# A minibinder for a treble clef zinc finger protein, substitution by substitution

The starting design was a 94-residue helical minibinder that rested mainly on its third and fourth helices. Its target was a treble clef zinc finger domain-containing protein from Streptomyces nodosus, possibly represented by just one domain. All structures and binding outcomes described here are computational predictions, not experimental measurements.

Target sequence: MCGRTRSGNSRATPKPGRSLADLFPHVAAIWHPTLNGEVTPADVNPGSNKDRWWLCPRCRRAFLSTPHNRKRAALLCRSCSLS

Starting binder: SQEEDLKEIEKMTRKELFKELKKLKKKLKKKLKKDKKKLKKKGGNDPDEQEFVDQISVLIINAELLMRRIKNGDVSRRVRRNAAFLRRQVRFIV

The binder's helix 3 ran from target L75 and P57, across H26, A29 and I30, to the loop carrying P33. Helix 4 hydrogen-bonded to the target's backbone, formed salt bridges with its D22, E38 and D43, and set binder F85 against target A28, T40 and P41. Each candidate was made from, and compared with, the best design so far, called the reference.

## 1. F92->V

With F92->V, near the end of helix 4, the candidate ranked better and became the reference. The phenylalanine had lain against target P25, whereas valine made no lasting contact, and binder Q55 also lost touch with target L75. These losses did not explain the improvement.

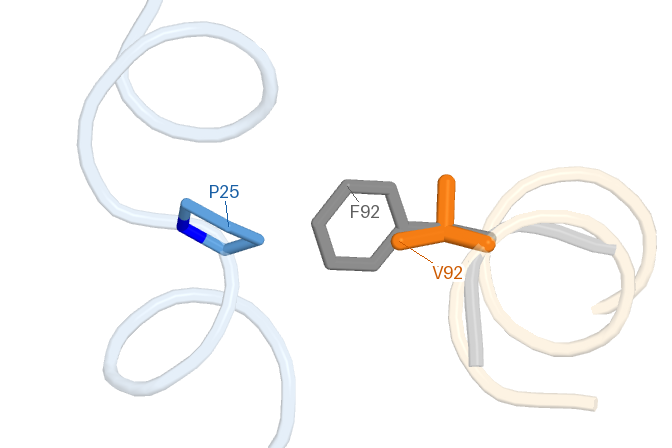
F92->V beside target P25, with the old side chain gray, the new one orange and target residues blue. Here and below, any dashes link polar atoms that lie close in one sampled model; the discussion ignores those that don't recur across predictions.

## 2. L59->I, L65->M and F85->Y

Combining L59->I, L65->M and F85->Y gave a far worse ranking, and the candidate was dropped. Binder L59 had touched target A29, L65 had touched P33, and F85 had covered A28, T40 and P41. Although each change looked conservative, the complex could no longer be modelled with confidence, and no single substitution could be blamed.

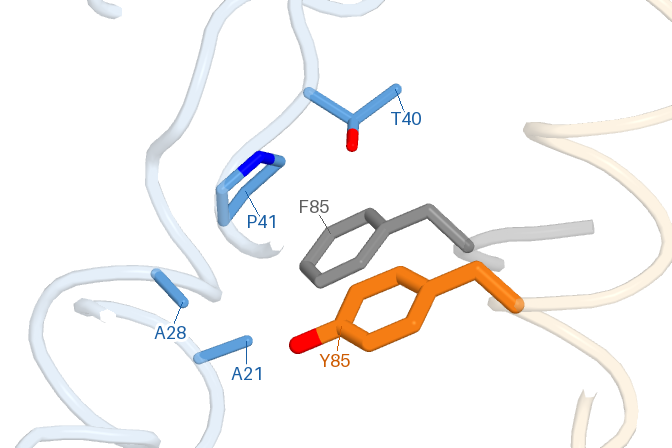
F85->Y with target A21, A28, T40 and P41.

## 3. R88->N

R88->N, in helix 4, was predicted to bind more weakly and was not kept. The arginine had lain along target A21 and paired with D22, while the short, neutral asparagine held neither. Binder Q2 gained a hydrogen bond to target T40, but binder I61 left target L55. In this background, losing the arginine's contacts probably outweighed the gain.

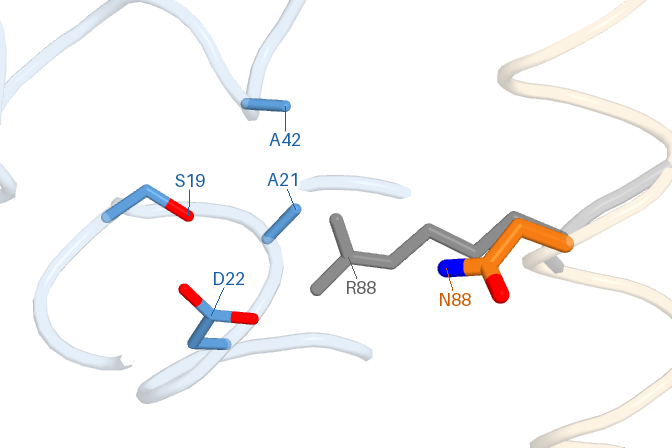
R88->N near target S19, A21, D22 and A42.

## 4. V58->N and F85->Y

The candidate carrying V58->N and F85->Y ranked far worse, leaving the reference unchanged. It had no reliable placement on the target. Binder V58 had sat among target I30, L55 and P57, a nonpolar patch where an amide might struggle to find hydrogen-bond partners. The hydroxyl added at binder position 85 could equally have been responsible.

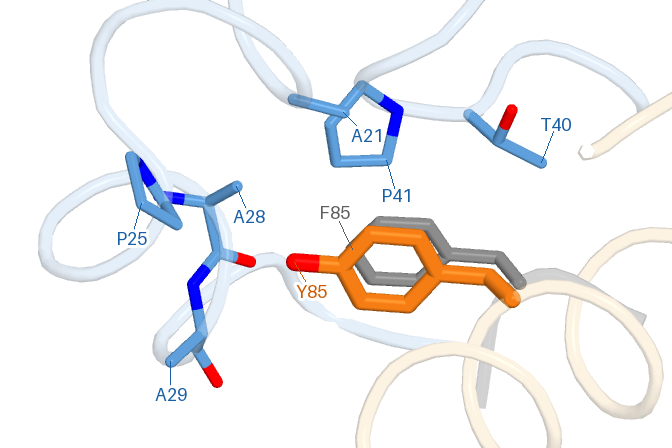
F85->Y overlaid on the reference pose, near target A28, T40 and P41.

## 5. D54->S and L66->I

D54->S and L66->I, both in helix 3, were together predicted to bind far more weakly and were set aside. Binder D54 had touched target P57, and L66 had touched target P33. Serine removes charge and reach, while isoleucine branches close to the helix backbone. Either might have disturbed the fit, but the model was too uncertain to say.

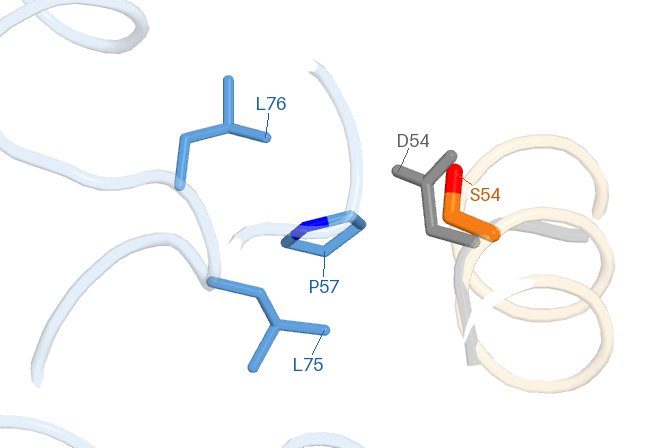
D54->S with target P57, L75 and L76.

## 6. D54->W

On its own, D54->W ranked far worse, so the aspartate stayed. Replacing this small acid beside target P57 with a large indole was enough to leave the binding mode unresolved. The position may depend on the aspartate's size, its charge or both.

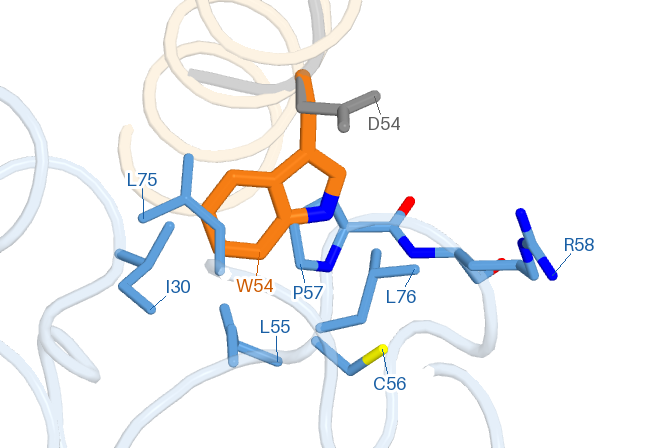
D54->W overlaid on the reference pose, near target L55, P57, L75 and L76.

## 7. R77->A and F85->Y

Pairing R77->A with F85->Y in helix 4 produced a far worse ranking, with no dependable pose, and neither was retained. Alanine could not reproduce the salt bridge from binder R77 to target E38. The tyrosine's recurrence in poorly ranked candidates suggested little room for a hydroxyl near target A28, T40 and P41, though it had never been tested alone.

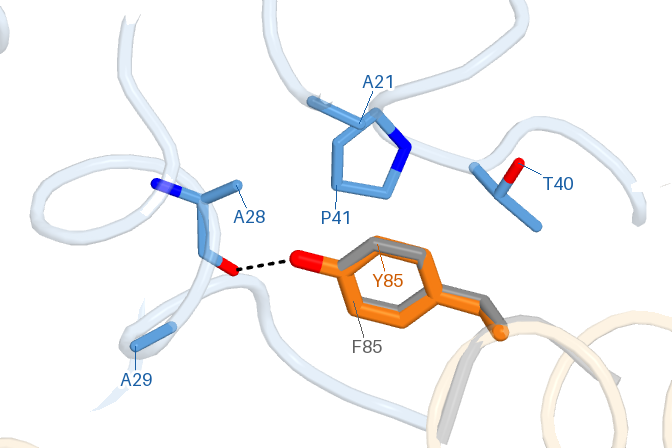
F85->Y among target A21, A28, A29, T40 and P41.

## 8. R88->H

R88->H was predicted to bind far more weakly and was discarded. Like asparagine, histidine kept neither the contact with target A21 nor the salt bridge to D22, and binder Q2 again hydrogen-bonded to target T40. Arginine's reach and charge appeared useful in this reference, but the contacts did not show why histidine cost more than asparagine.

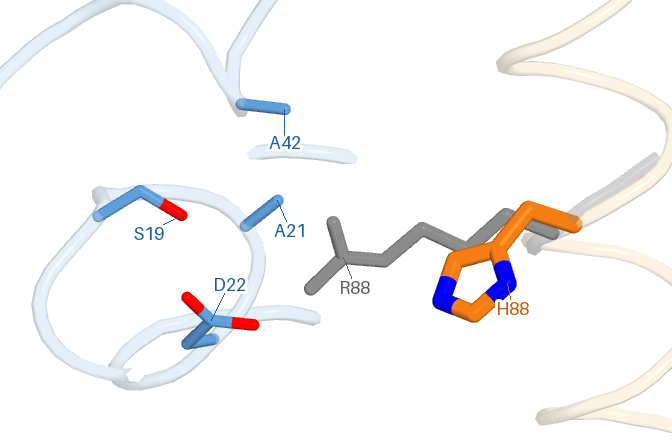
R88->H beside target S19, A21, D22 and A42.

## 9. V58->A

V58->A, in helix 3, ranked better and was carried forward. Valine had touched target I30, L55 and P57, of which alanine kept only I30, while binder E64 gained a salt bridge to target R60. A smaller side chain, still nonpolar, may have let the helix settle more comfortably against the patch.

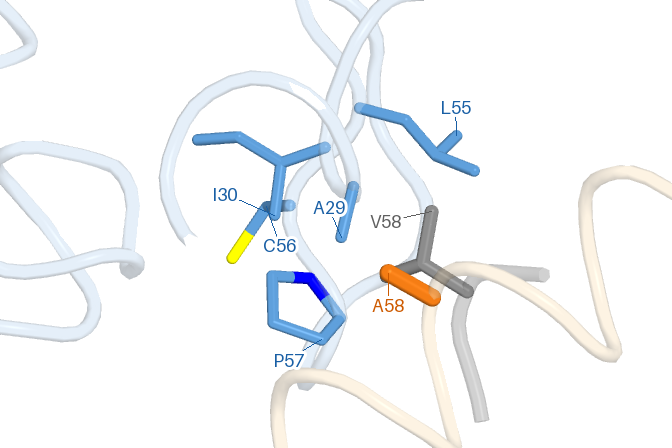
V58->A facing target I30, L55 and P57.

## 10. E51->L, N62->R and L65->H

Together, E51->L, N62->R and L65->H ranked far worse, and the reference stood. Binder E51 had touched target L75, while N62 and L65 both lay against target P33. A long cation and a polar ring could be awkward neighbours for that proline, but without a trustworthy pose their effects could not be separated from that of E51->L.

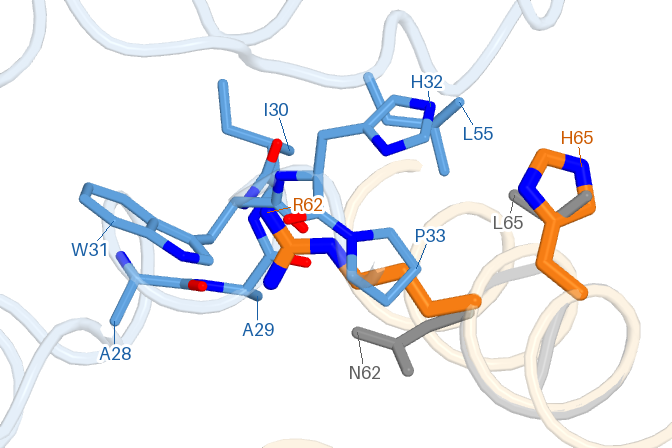
N62->R and L65->H overlaid on the reference pose, around target W31, H32 and P33.

## 11. E64->A, R77->E and F85->Q

Predicted binding was far weaker with E64->A, R77->E and F85->Q, and none was kept. The changes removed the binder's partner for target R60, put an acid where arginine had met target E38, and exchanged the ring over target A28, T40 and P41 for an amide. Any of these might explain why no convincing complex emerged.

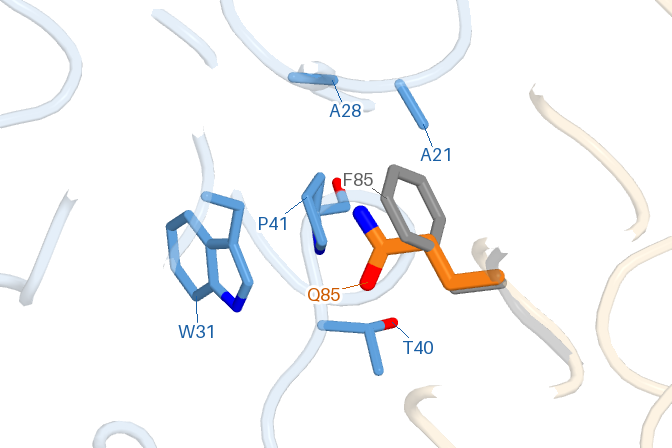
F85->Q overlaid on the reference pose, near target A28, T40 and P41.

## 12. Q55->A and Q89->M

The candidate with Q55->A and Q89->M ranked far better and became the reference. Binder Q55 had touched target H26 and A29, and alanine retained H26. In helix 4, Q89 gave up a hydrogen bond to the backbone of target P25, and methionine instead spread over P25, A28 and A29.

Binder E51 and F52 also gained contact with target H26, and binder D54 with target L75. This largely nonpolar stretch of the target seemed to prefer close hydrophobic packing to polar amides, although the credit belonged to the pair.

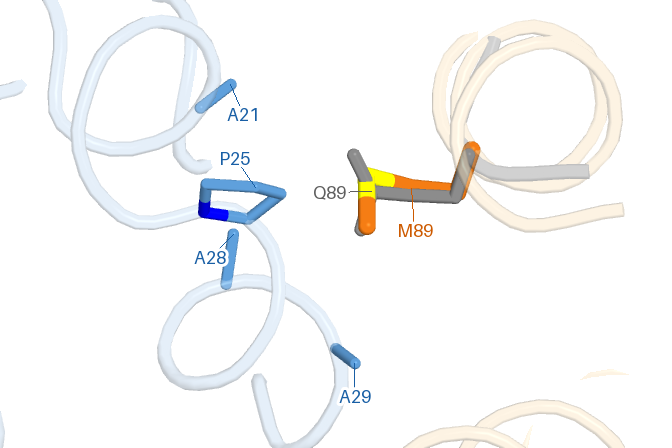
Q89->M with target A21, P25, A28 and A29.

## 13. F52->M, R88->N and I93->F

With F52->M, R88->N and I93->F, the binder was predicted to bind more tightly, and all three were carried forward. Methionine only grazed target H26, where F52 had packed, and N88 gave up the salt bridge to target D22. Binder I93 had merely brushed target P25, H26 and A29, but phenylalanine lay firmly against them, while binder M89 lost its contacts.

The new ring plausibly took over that surface, though it was not tested separately. R88->N had ranked worse alone, so its cost was either offset here or smaller in this background.

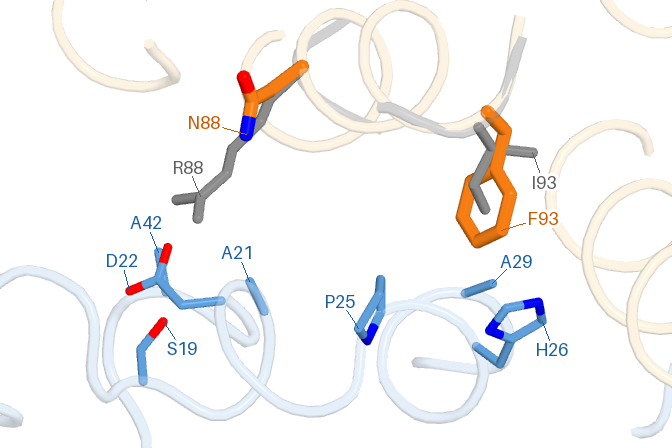
I93->F and R88->N with target A21, D22, P25, H26 and A29.

## 14. L66->M

L66->M left the ranking essentially unchanged and was not adopted. Methionine rested on target P33 as leucine had, suggesting that either flexible hydrophobic side chain could serve at this point on helix 3.

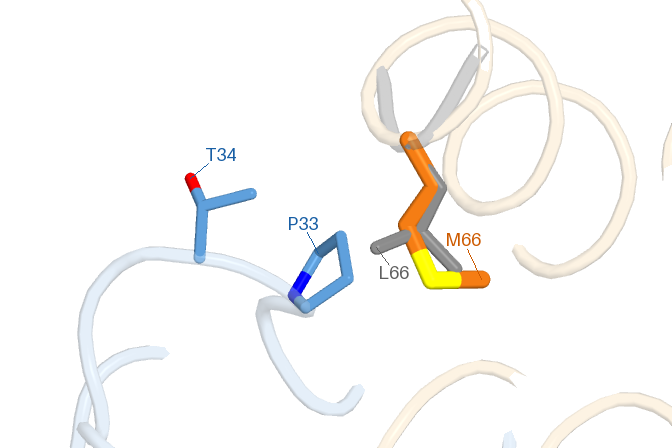
L66->M beside target P33 and T34.

## 15. A58->L, R81->E and N82->G

A58->L, R81->E and N82->G ranked far worse as a set and were rejected. The binder could not be placed with any certainty. Leucine added bulk where binder A58 met target I30 and P57. Binder R81 had paired with target D43 and hydrogen-bonded to the backbone of E38, roles an acid is poorly suited to fill. Glycine removed the side chain of N82, which had bonded to the backbone of target P33 and G37. Each was a plausible cause.

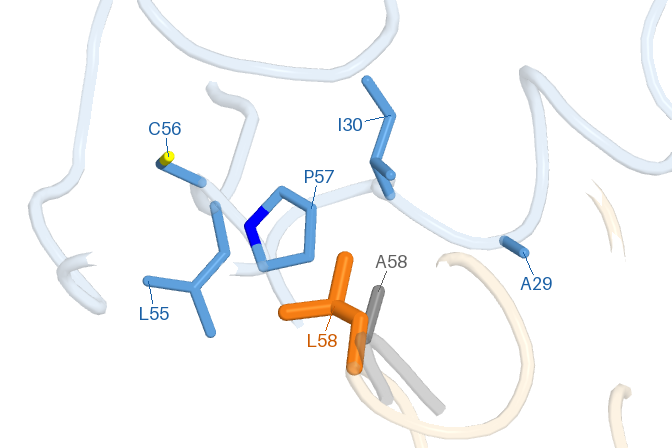
A58->L near target A29, I30, L55 and P57.

## 16. M52->N and L65->M

M52->N with L65->M ranked about the same, so the reference was retained. Asparagine turned a glancing contact with target H26 into a hydrogen bond, methionine kept leucine's contact with target P33, and binder V92 reached target P25. The added contacts brought no net predicted benefit, perhaps because the hydrogen bond only replaced one with water.

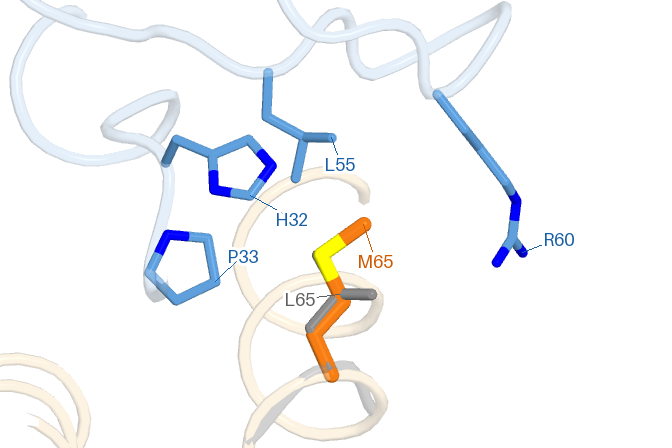
L65->M with target H32, P33, L55 and R60.

## 17. R77->H

R77->H made no appreciable difference to predicted binding, and the arginine stayed. Histidine still touched target E38 but formed no salt bridge, so that charge pair appeared dispensable, at least while the contact remained.

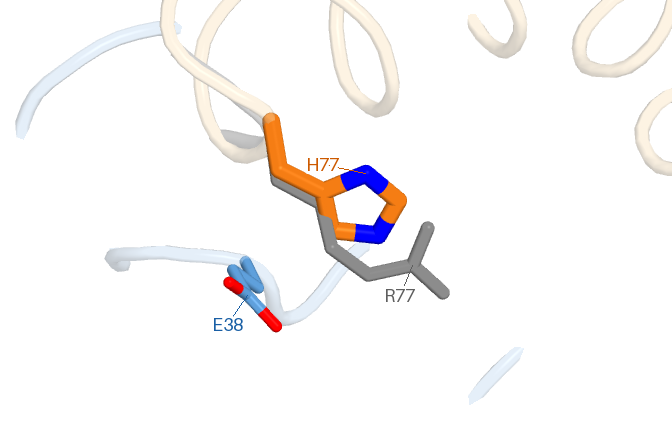
R77->H beside target E38.

## 18. A55->E and R78->Y

A55->E combined with R78->Y ranked far worse and was not taken up. Binder A55 had fitted against target H26, and R78 against the loop at target G37. A longer, charged residue might have crowded the first site, or a rigid ring the second. No credible pose was available to distinguish them.

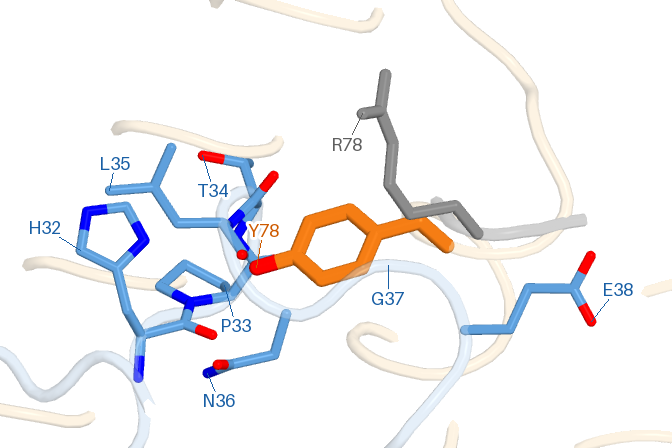
R78->Y overlaid on the reference pose, along the target loop from H32 to E38.

## The final design

The best design was candidate 13, which ranked far better than the start and had a confidently predicted interface. It carried F52->M, Q55->A, V58->A, R88->N, Q89->M, F92->V and I93->F.

Final binder: SQEEDLKEIEKMTRKELFKELKKLKKKLKKKLKKDKKKLKKKGGNDPDEQEMVDAISALIINAELLMRRIKNGDVSRRVRRNAAFLRNMVRVFV

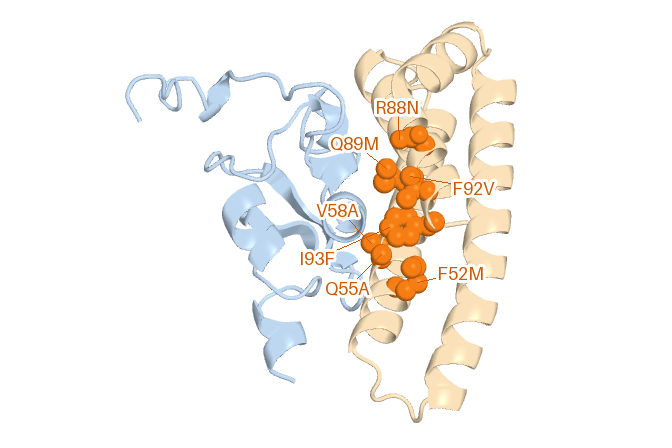
The final complex, with the target pale blue, the binder pale orange and side chains that differ from the start as orange spheres.

## What this target wants

The predictions favored close, nonpolar packing on the target helix spanning P25 to I30. That meant alanine at binder positions 55 and 58, leucine at 59, and a larger hydrophobe reaching target P25 and A29, first M89 and later F93. Of these, only A58 was shown to help in isolation. Valine was also preferred to phenylalanine at binder position 92, for unclear reasons.

Around target P33, the models accepted leucine or methionine at binder positions 65 and 66, alongside N62. Every improved design kept binder D54 against target P57, F85 over target A28, T40 and P41, and R81 and N82 at the target's loop backbone. Binder positions 52 and 77 looked more forgiving. Arginine was favored at 88 in single substitutions, although the best design did without it.

The predictions argued directly against tryptophan at binder position 54 and histidine at 88. They also discouraged replacing F85, putting a larger or polar residue at 58, and placing acids at 55, 77 or 81, but those warnings came only from combined substitutions.